Scientist: The target is the PqqA binding protein from Gammaproteobacteria.

Target sequence: MSELLQTSGMDRTQVPRIEKHFRFQWEPAQDCYVLLYPEGMIKMNGSAGEILAVCDGERSIDDIIDLLQTKFPDAGDLADDILEFLTVAHEKRWIAVN

Starting nanobody sequence: DVQLVESGGGLVQPGGSLRLSCAASGFTFSSFSMGWFRQAPGKEREFIGAISQDGPVQYYAVSEKGRFTISRDNSKNTLYLQMNSLRPEDTAVYYCAALLEEVPQPDEEEYDYWGQGTLVTVSS

A model of the two together, with the target as the first chain:
Amino acid sequence: MSELLQTSGMDRTQVPRIEKHFRFQWEPAQDCYVLLYPEGMIKMNGSAGEILAVCDGERSIDDIIDLLQTKFPDAGDLADDILEFLTVAHEKRWIAVN
Amino acid sequence: DVQLVESGGGLVQPGGSLRLSCAASGFTFSSFSMGWFRQAPGKEREFIGAISQDGPVQYYAVSEKGRFTISRDNSKNTLYLQMNSLRPEDTAVYYCAALLEEVPQPDEEEYDYWGQGTLVTVSS
Repeated sequence: MSELLQTSGMDRTQVPRIEKHFRFQWEPAQDCYVLLYPEGMIKMNGSAGEILAVCDGERSIDDIIDLLQTKFPDAGDLADDILEFLTVAHEKRWIAVN
Repeated sequence: DVQLVESGGGLVQPGGSLRLSCAASGFTFSSFSMGWFRQAPGKEREFIGAISQDGPVQYYAVSEKGRFTISRDNSKNTLYLQMNSLRPEDTAVYYCAALLEEVPQPDEEEYDYWGQGTLVTVSS
């Protein structure tokens, strides 16, 4: 494996969207967001759910960071945390990017 | 020495509840995602659910339909499975497993360490 190609970071101009085979929704009984798929369900608590909720295929990662910084002004700098989560989400194929 | 030890199994009547525990030692528990699997007599082992290192991401198999809840307490190195509304088809040996990744996988082949199992019998 090429060492120089093992980056985990995403490009902030990319536009994430939830993969088509998931149904993403708020689940009142669980008090959290969920990804539903034929074999099961993934609960997305806390920031994980909030980040996925704005992955609409129209907002760039930069736009997502700006939106969440505005929505959670007391959270401090979220950029690295959001990028790290989106990297994992892409690796797990919860999201796709352009 | 890595050890995962399940406990809390036993005989329970249909409609009842059990809470399983999985005590971990010999590794940094908080660095692992954790999963629950079960194997009924004569069947292949099946995935029940899993929980990420810090807990916010949880997988549940469709067969559970909200009856089971996975949780963990990293300060006690313990994984839990709360099972409610138990049915005879839940009778199985229940296993916990550990995966050195931030976010878990449902595929049992990915898991690095396994417990010996605890038997749950649901019968009137």

Colleague: Every structure and outcome here reflects how a prediction model sees the interface, and none is a laboratory measurement.

Scientist: With the starting nanobody as the template and each chain numbered sequentially, what does E101Y in CDR3 do?

Colleague: It is predicted to weaken binding greatly. The binder's E101 forms a salt bridge with the target's K92, and with tyrosine there the nanobody cannot be placed reliably on the target. A bulky, neutral ring is probably a poor substitute for a carboxylate facing a positively charged lysine. The template stays as it is.

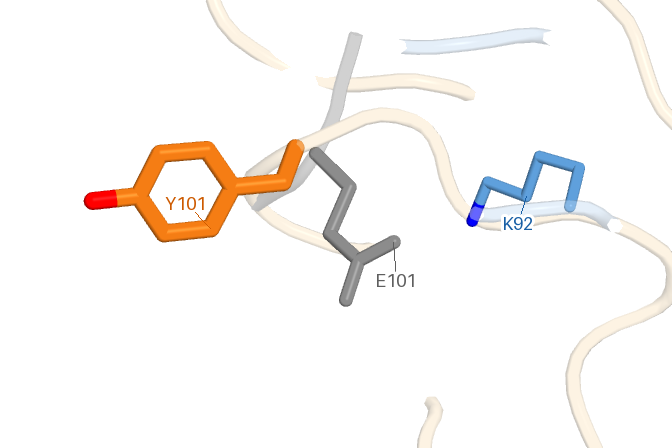
E101Y is laid onto the template's pose beside target K92, with the old side chain gray, the new one orange and the target blue. Only one of the repeated predictions is pictured each time, with dashes for its possible hydrogen bonds; the text goes by what most predictions agree on, which may be fewer bonds.

Scientist: How about Y59F, in CDR2?

Colleague: That design is a poorer predicted binder. The binder's Y59 rests against the target's I42, whereas the phenylalanine design has no dependable binding geometry. Since the swap keeps the ring and removes only the hydroxyl, I infer that the hydroxyl contributes something beyond this hydrophobic contact.

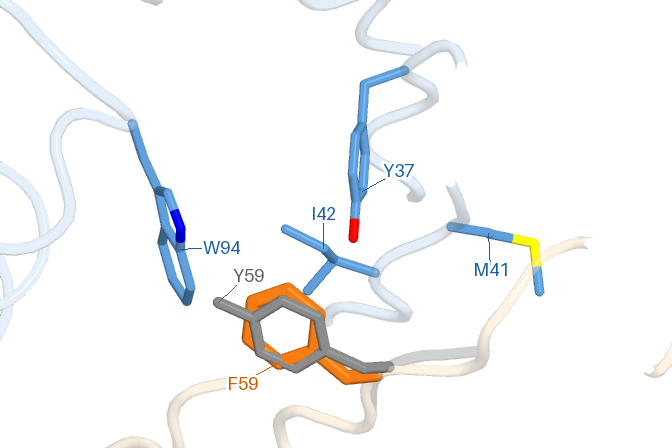
Y59F is shown with target residues Y37, M41, I42 and W94.

Scientist: And Y59V at the same position?

Colleague: The calculation strongly disfavors it. Valine removes both the hydroxyl and the ring that meets the target's I42, and the complex is again uncertain. The penalty is larger than with phenylalanine, which suggests that the ring's reach and broad face matter too.

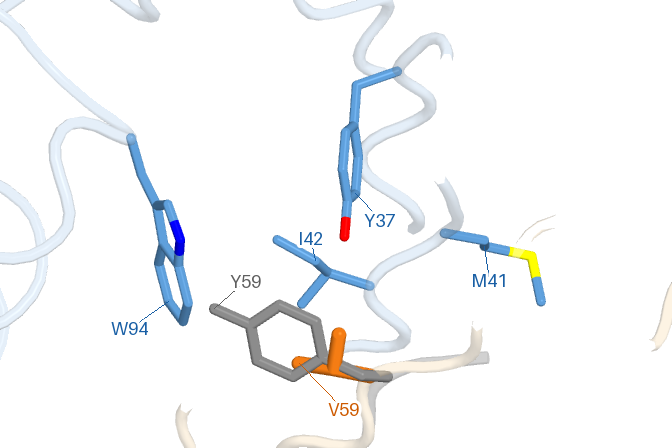
Y59V appears among target residues Y37, M41, I42 and W94.

Scientist: What happens with E102A in CDR3?

Colleague: It is predicted to bind much more weakly. The binder's E102 sits near the target's E84, so removing one of these negative charges might seem helpful. Yet the alanine design finds no convincing position on the target, and the contacts do not explain why.

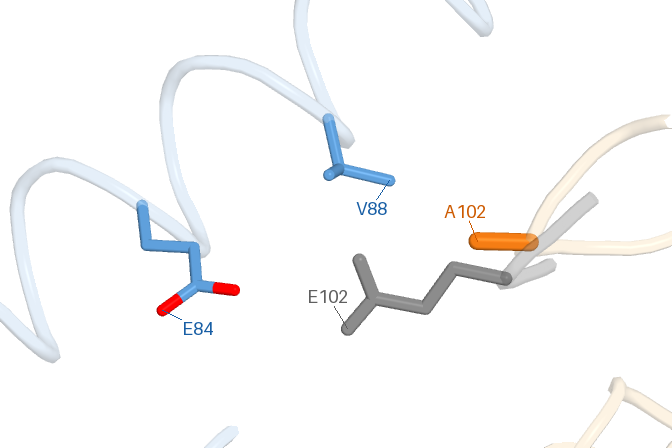
E102A is shown near target residues E84 and V88.

Scientist: Back in CDR2, how does Q58I fare?

Colleague: That swap is predicted to be highly deleterious. The binder's Q58 lies against the target's K43, and their backbones share a hydrogen bond, as neighboring strands do. Isoleucine could in principle keep that bond, but the docking becomes unreliable, so the side chain seems to count as well.

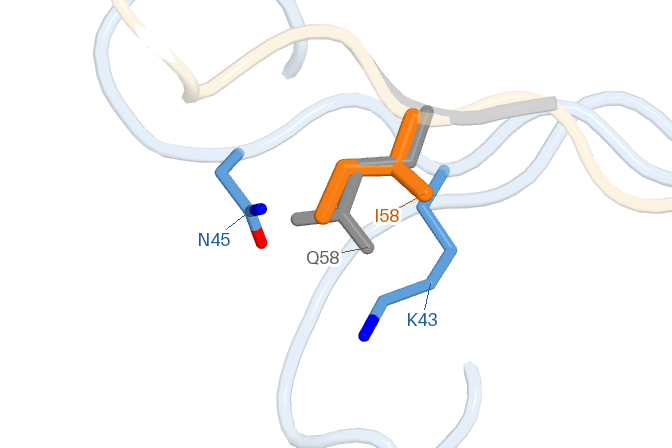
Q58I is overlaid on the template's pose, with target K43 and N45.

Scientist: What about an aromatic residue there, Q58Y?

Colleague: It gives a far poorer predicted binder. The pairing with the target's K43 gives way to an uncertain arrangement. Tyrosine has a polar tip, but its rigid ring may not settle alongside the lysine the way a slender glutamine can.

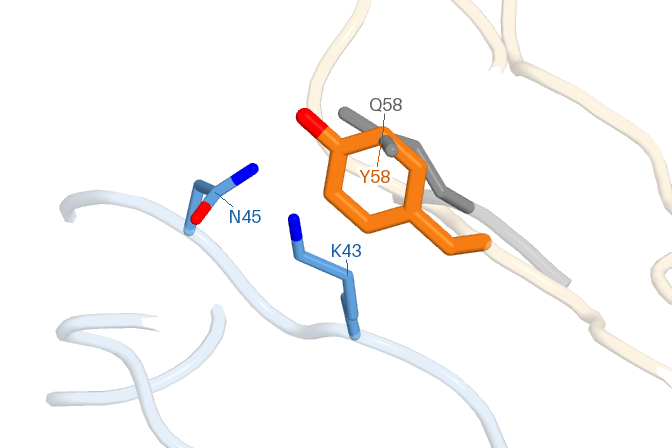
Q58Y is laid onto the template's pose next to target K43 and N45.

Scientist: And a smaller one, Q58V?

Colleague: Predicted binding weakens sharply. No trustworthy complex emerges to show what becomes of the contact with the target's K43. Valine, isoleucine and tyrosine span a range of sizes, so bulk alone is an unlikely cause. All are less polar and less flexible than glutamine, which may be the shared problem.

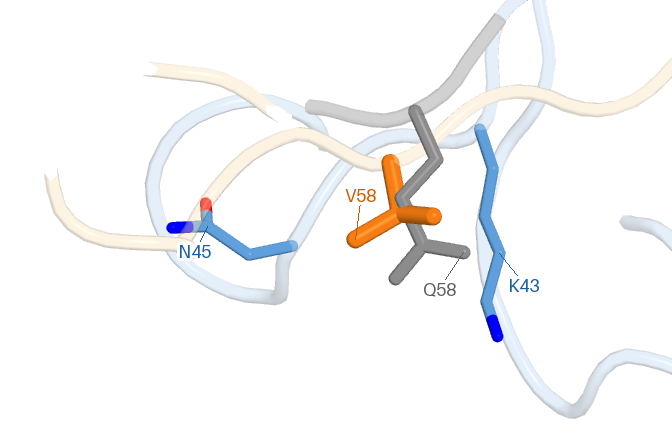
Q58V is shown with target residues K43 and N45.

Scientist: What does E102N do in CDR3?

Colleague: It is heavily disfavored by the calculation. Asparagine stays polar while removing the charge near the target's E84, but the binding mode is as unresolved as with alanine. Glutamate's length or charge may support the loop in some way that the target contacts do not reveal.

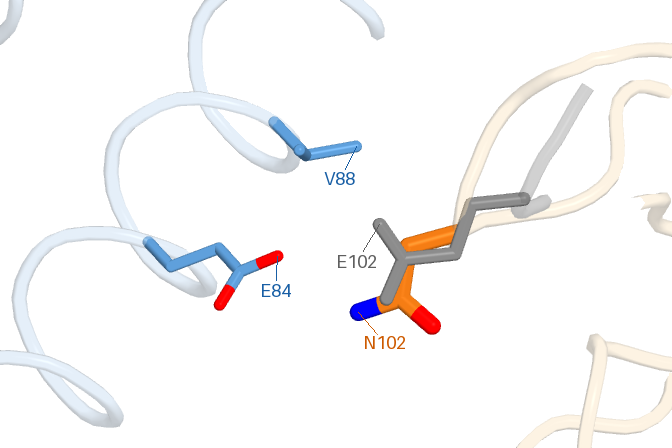
E102N appears beside target residues E84 and V88.

Scientist: Further along that loop, how does P104Q compare?

Colleague: This design is predicted to bind far more weakly. The binder's P104 only grazes the target's K92, yet with glutamine the nanobody has no well-defined placement. Proline restricts the backbone, so its job may be to hold CDR3 in shape. The starting sequence is still the template.

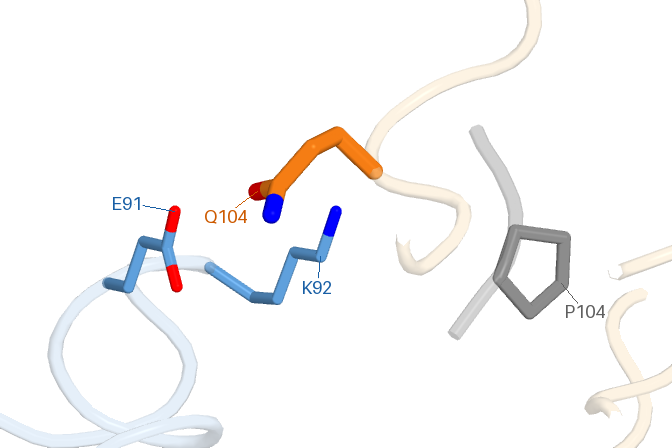
P104Q is overlaid on the template's pose, with target E91 and K92.

Scientist: What about P56S in CDR2?

Colleague: It is predicted to strengthen binding. Serine keeps the backbone-to-backbone hydrogen bond with the target's N45, although proline's packing against that residue goes, as does the contact between binder V57 and target M44. Those losses do not explain a gain. Perhaps serine lets the backbone relax where it meets this target loop. The P56S design becomes the template.

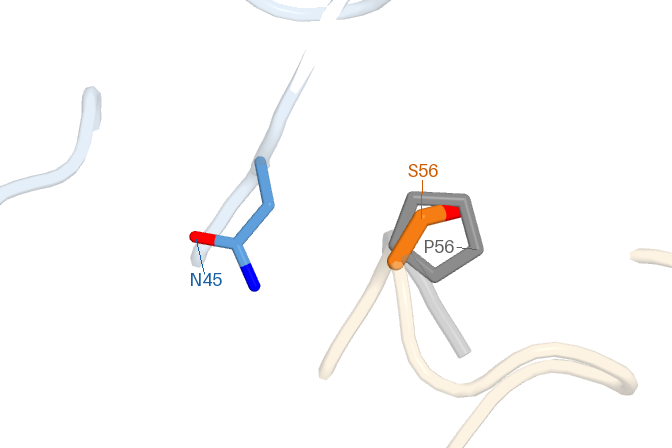
P56S is shown beside target residue N45.

Scientist: On that template, what is the effect of E101D in CDR3?

Colleague: The swap is predicted to be strongly deleterious. Aspartate still forms the salt bridge with the target's K92, so the contacts offer no clear reason. It is one methylene shorter than glutamate, and reaching the lysine may pull the loop into a less favorable position. The template keeps E101.

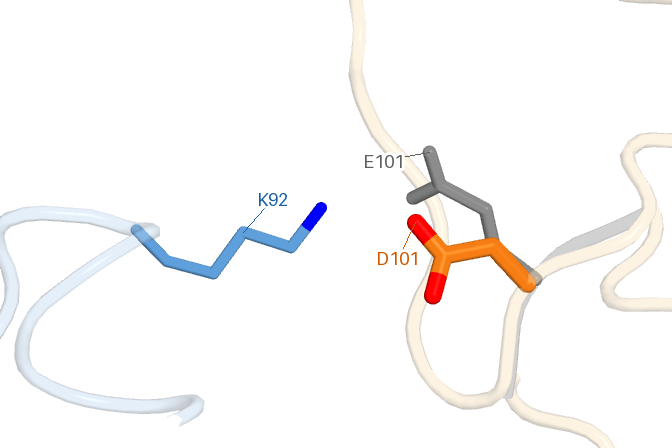
E101D is shown with target residue K92.

Scientist: How does V103F, also in CDR3, turn out?

Colleague: It makes a better predicted binder. The binder's V103 nestles against the target's V88, K92 and W94. Phenylalanine keeps V88 and W94, trades the packing against K92 for target F85, and retains a backbone-mediated hydrogen bond to K92. In CDR2, binder S56 now leans on target N45, and binder V57 regains target M44. The larger ring probably covers the hydrophobic patch between the helix and W94 more fully. The template now carries P56S/V103F.

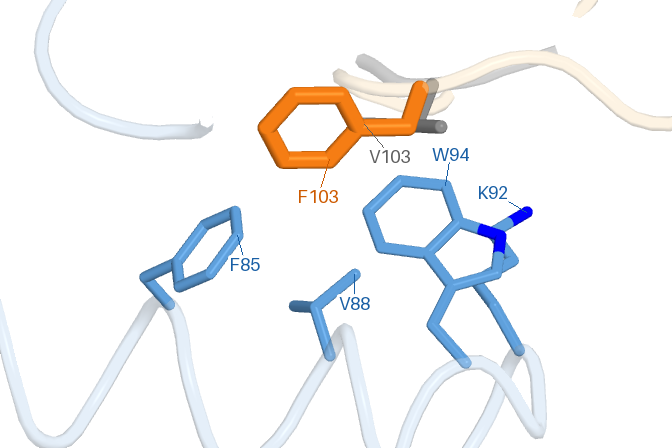
V103F appears among target residues F85, V88, K92 and W94.

Scientist: And Q105T in the same loop?

Colleague: The calculation favors it. The binder's Q105 makes only glancing contact with the target's K92, and threonine has no consistent contact with the target, so no new interaction accounts for the gain. A shorter, branched side chain might steady the loop. The swap is carried forward, making the template P56S/V103F/Q105T.

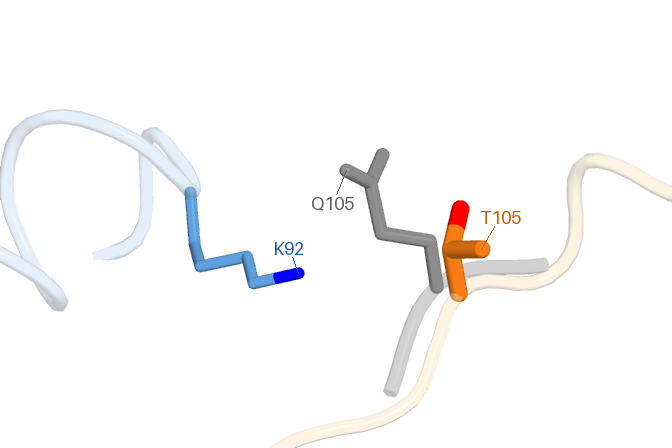
Q105T is shown near target residue K92.

Scientist: What does V57F do in CDR2?

Colleague: It is predicted to weaken binding substantially. The binder's V57 sits against the target's M44 and W94, and phenylalanine reaches A48 and F85 as well. Elsewhere, though, binder S56 loses a hydrogen bond that it makes to target N45 in addition to their backbone pairing. The target's K92 also loses its salt bridge with binder E101 and its hydrogen bond with binder F103. The ring may wedge the surfaces apart, gaining local packing at the expense of polar contacts in both loops.

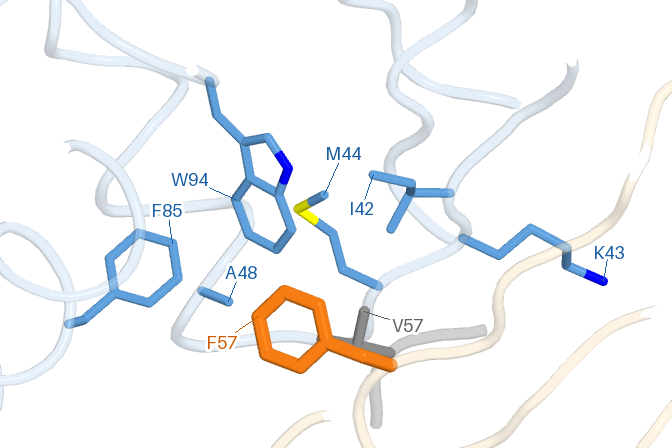
V57F is shown with target residues I42, K43, M44, A48, F85 and W94.

Scientist: How about F103L in CDR3?

Colleague: That is a much poorer predicted binder. Like phenylalanine, leucine touches the target's V88 and W94 and hydrogen-bonds to K92, and it also packs against that lysine. However, the additional bond between binder S56 and target N45 disappears. With such similar local contacts, my inference is that a broad, flat ring seats the nanobody in a way that a branched side chain cannot.

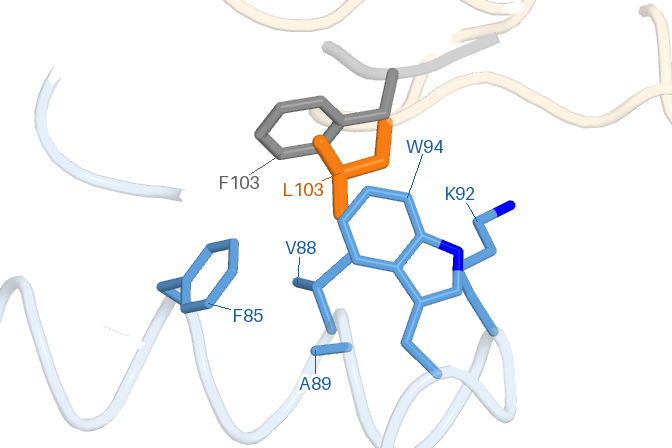
F103L appears with target residues F85, V88, A89, K92 and W94.

Scientist: What happens with V57I in CDR2?

Colleague: The design is predicted to bind much more weakly. Isoleucine meets the same target residues as valine, M44 and W94, but binder S56 loses its additional bond to target N45, and binder F103 its bond to target K92. Phenylalanine at position 57 costs those bonds too, which suggests a snug site where even one extra carbon shifts the interface.

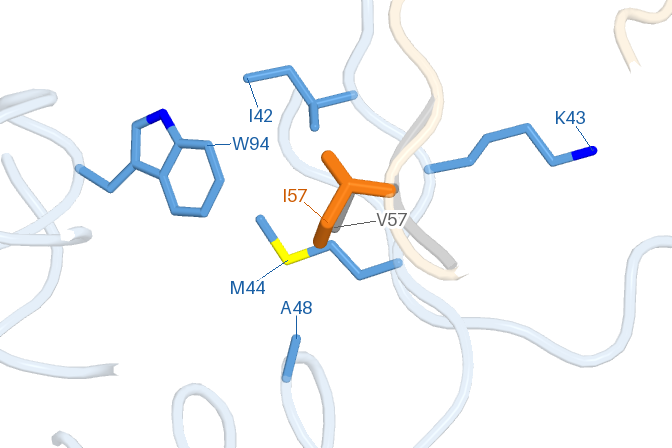
V57I is shown among target residues I42, K43, M44, A48 and W94.

Scientist: And P104D in CDR3?

Colleague: The calculation disfavors it by a wide margin. Proline just brushes the target's K92, and although aspartate could in principle pair with that lysine, no reliable complex is predicted. Glutamine at this position behaves similarly, consistent with a loop that depends on proline's rigidity.

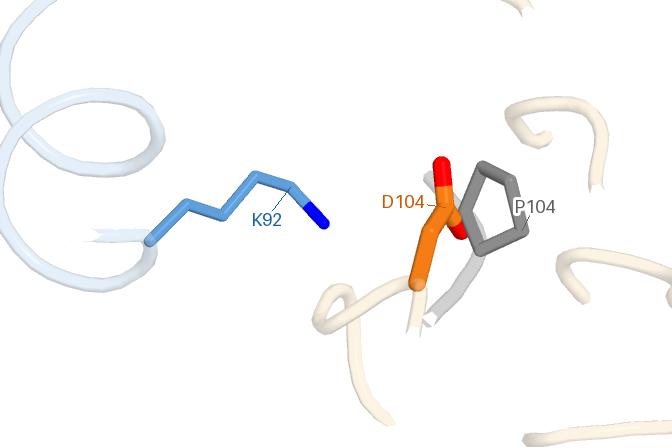
P104D is shown beside target residue K92.

Scientist: What is the outcome for E101N in that loop?

Colleague: It is predicted to be severely deleterious. The salt bridge with the target's K92 is gone, and asparagine finds no lasting partner on the target. Binder F103 also loses its hydrogen bond to K92, and binder S56 its additional bond to target N45. Taken with tyrosine and aspartate, this suggests that position 101 needs both the negative charge and the reach of glutamate.

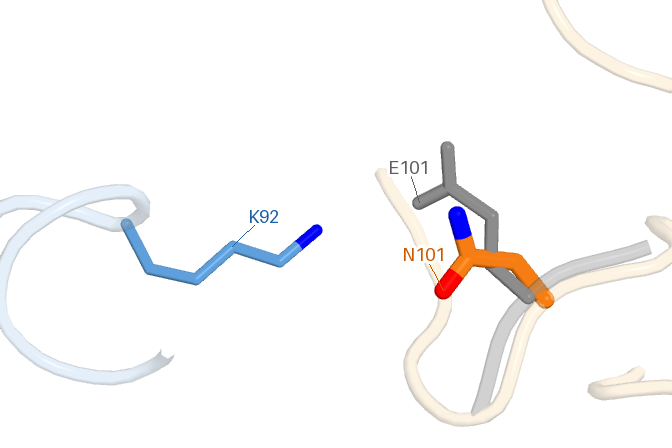
E101N appears next to target residue K92.

Scientist: How does F103M, also in CDR3, compare with the template?

Colleague: Binding is predicted to weaken greatly. Methionine keeps the contact with the target's V88 but gives up the packing against W94 and the hydrogen bond to K92. The additional bond from binder S56 to target N45 goes as well. A thin, flexible chain apparently cannot cover this patch as a ring does, so the template keeps F103.

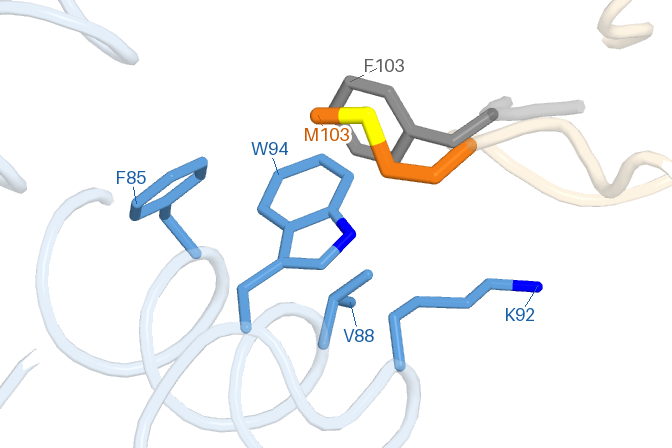
F103M is shown with target residues F85, V88, K92 and W94.

Scientist: Which design ranks highest overall?

Colleague: P56S/V103F/Q105T, which is a far better predicted binder than the starting nanobody and has a confidently modelled interface.

Its sequence is: DVQLVESGGGLVQPGGSLRLSCAASGFTFSSFSMGWFRQAPGKEREFIGAISQDGSVQYYAVSEKGRFTISRDNSKNTLYLQMNSLRPEDTAVYYCAALLEEFPTPDEEEYDYWGQGTLVTVSS

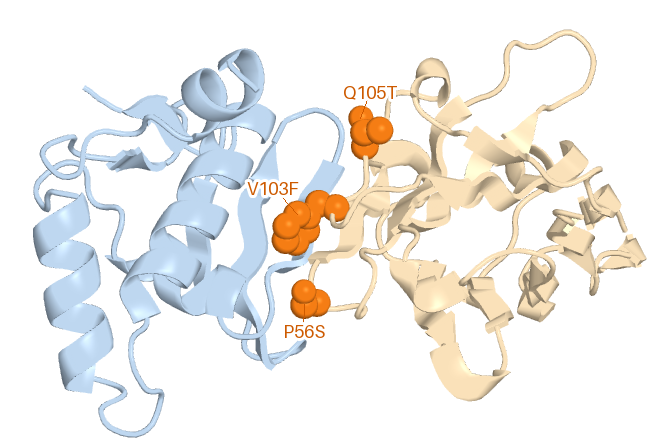
The whole final complex shows the target in pale blue and the binder in pale orange, with the P56S/V103F/Q105T side chains as orange spheres.

Scientist: So what does this target want from a binder?

Colleague: The predictions favor backbone pairing along a target strand and its flanking loops. Binder S56 and Q58 in CDR2, followed by framework residues Y60 and V62, bond to target N45, K43, M41 and E39 respectively. Along that stretch, serine is preferred to proline at 56, and flexible, polar glutamine is preferred at 58. Position 57 suits a compact valine against target M44 and W94. Position 59 suits tyrosine, which in the final model rests on target I42 and hydrogen-bonds to W94, a plausible role for its hydroxyl.

In CDR3, the calculations favor a long, acidic E101 facing target K92 and an aromatic F103 against target V88 and W94. They also prefer binder E102, P104 and T105, possibly for loop shape, since these make little direct contact. The swaps they disfavor enlarge V57, put hydrophobic or aromatic residues at Q58, trim Y59, shorten or neutralize E101, neutralize E102, exchange the F103 ring for a nonaromatic chain, or replace P104.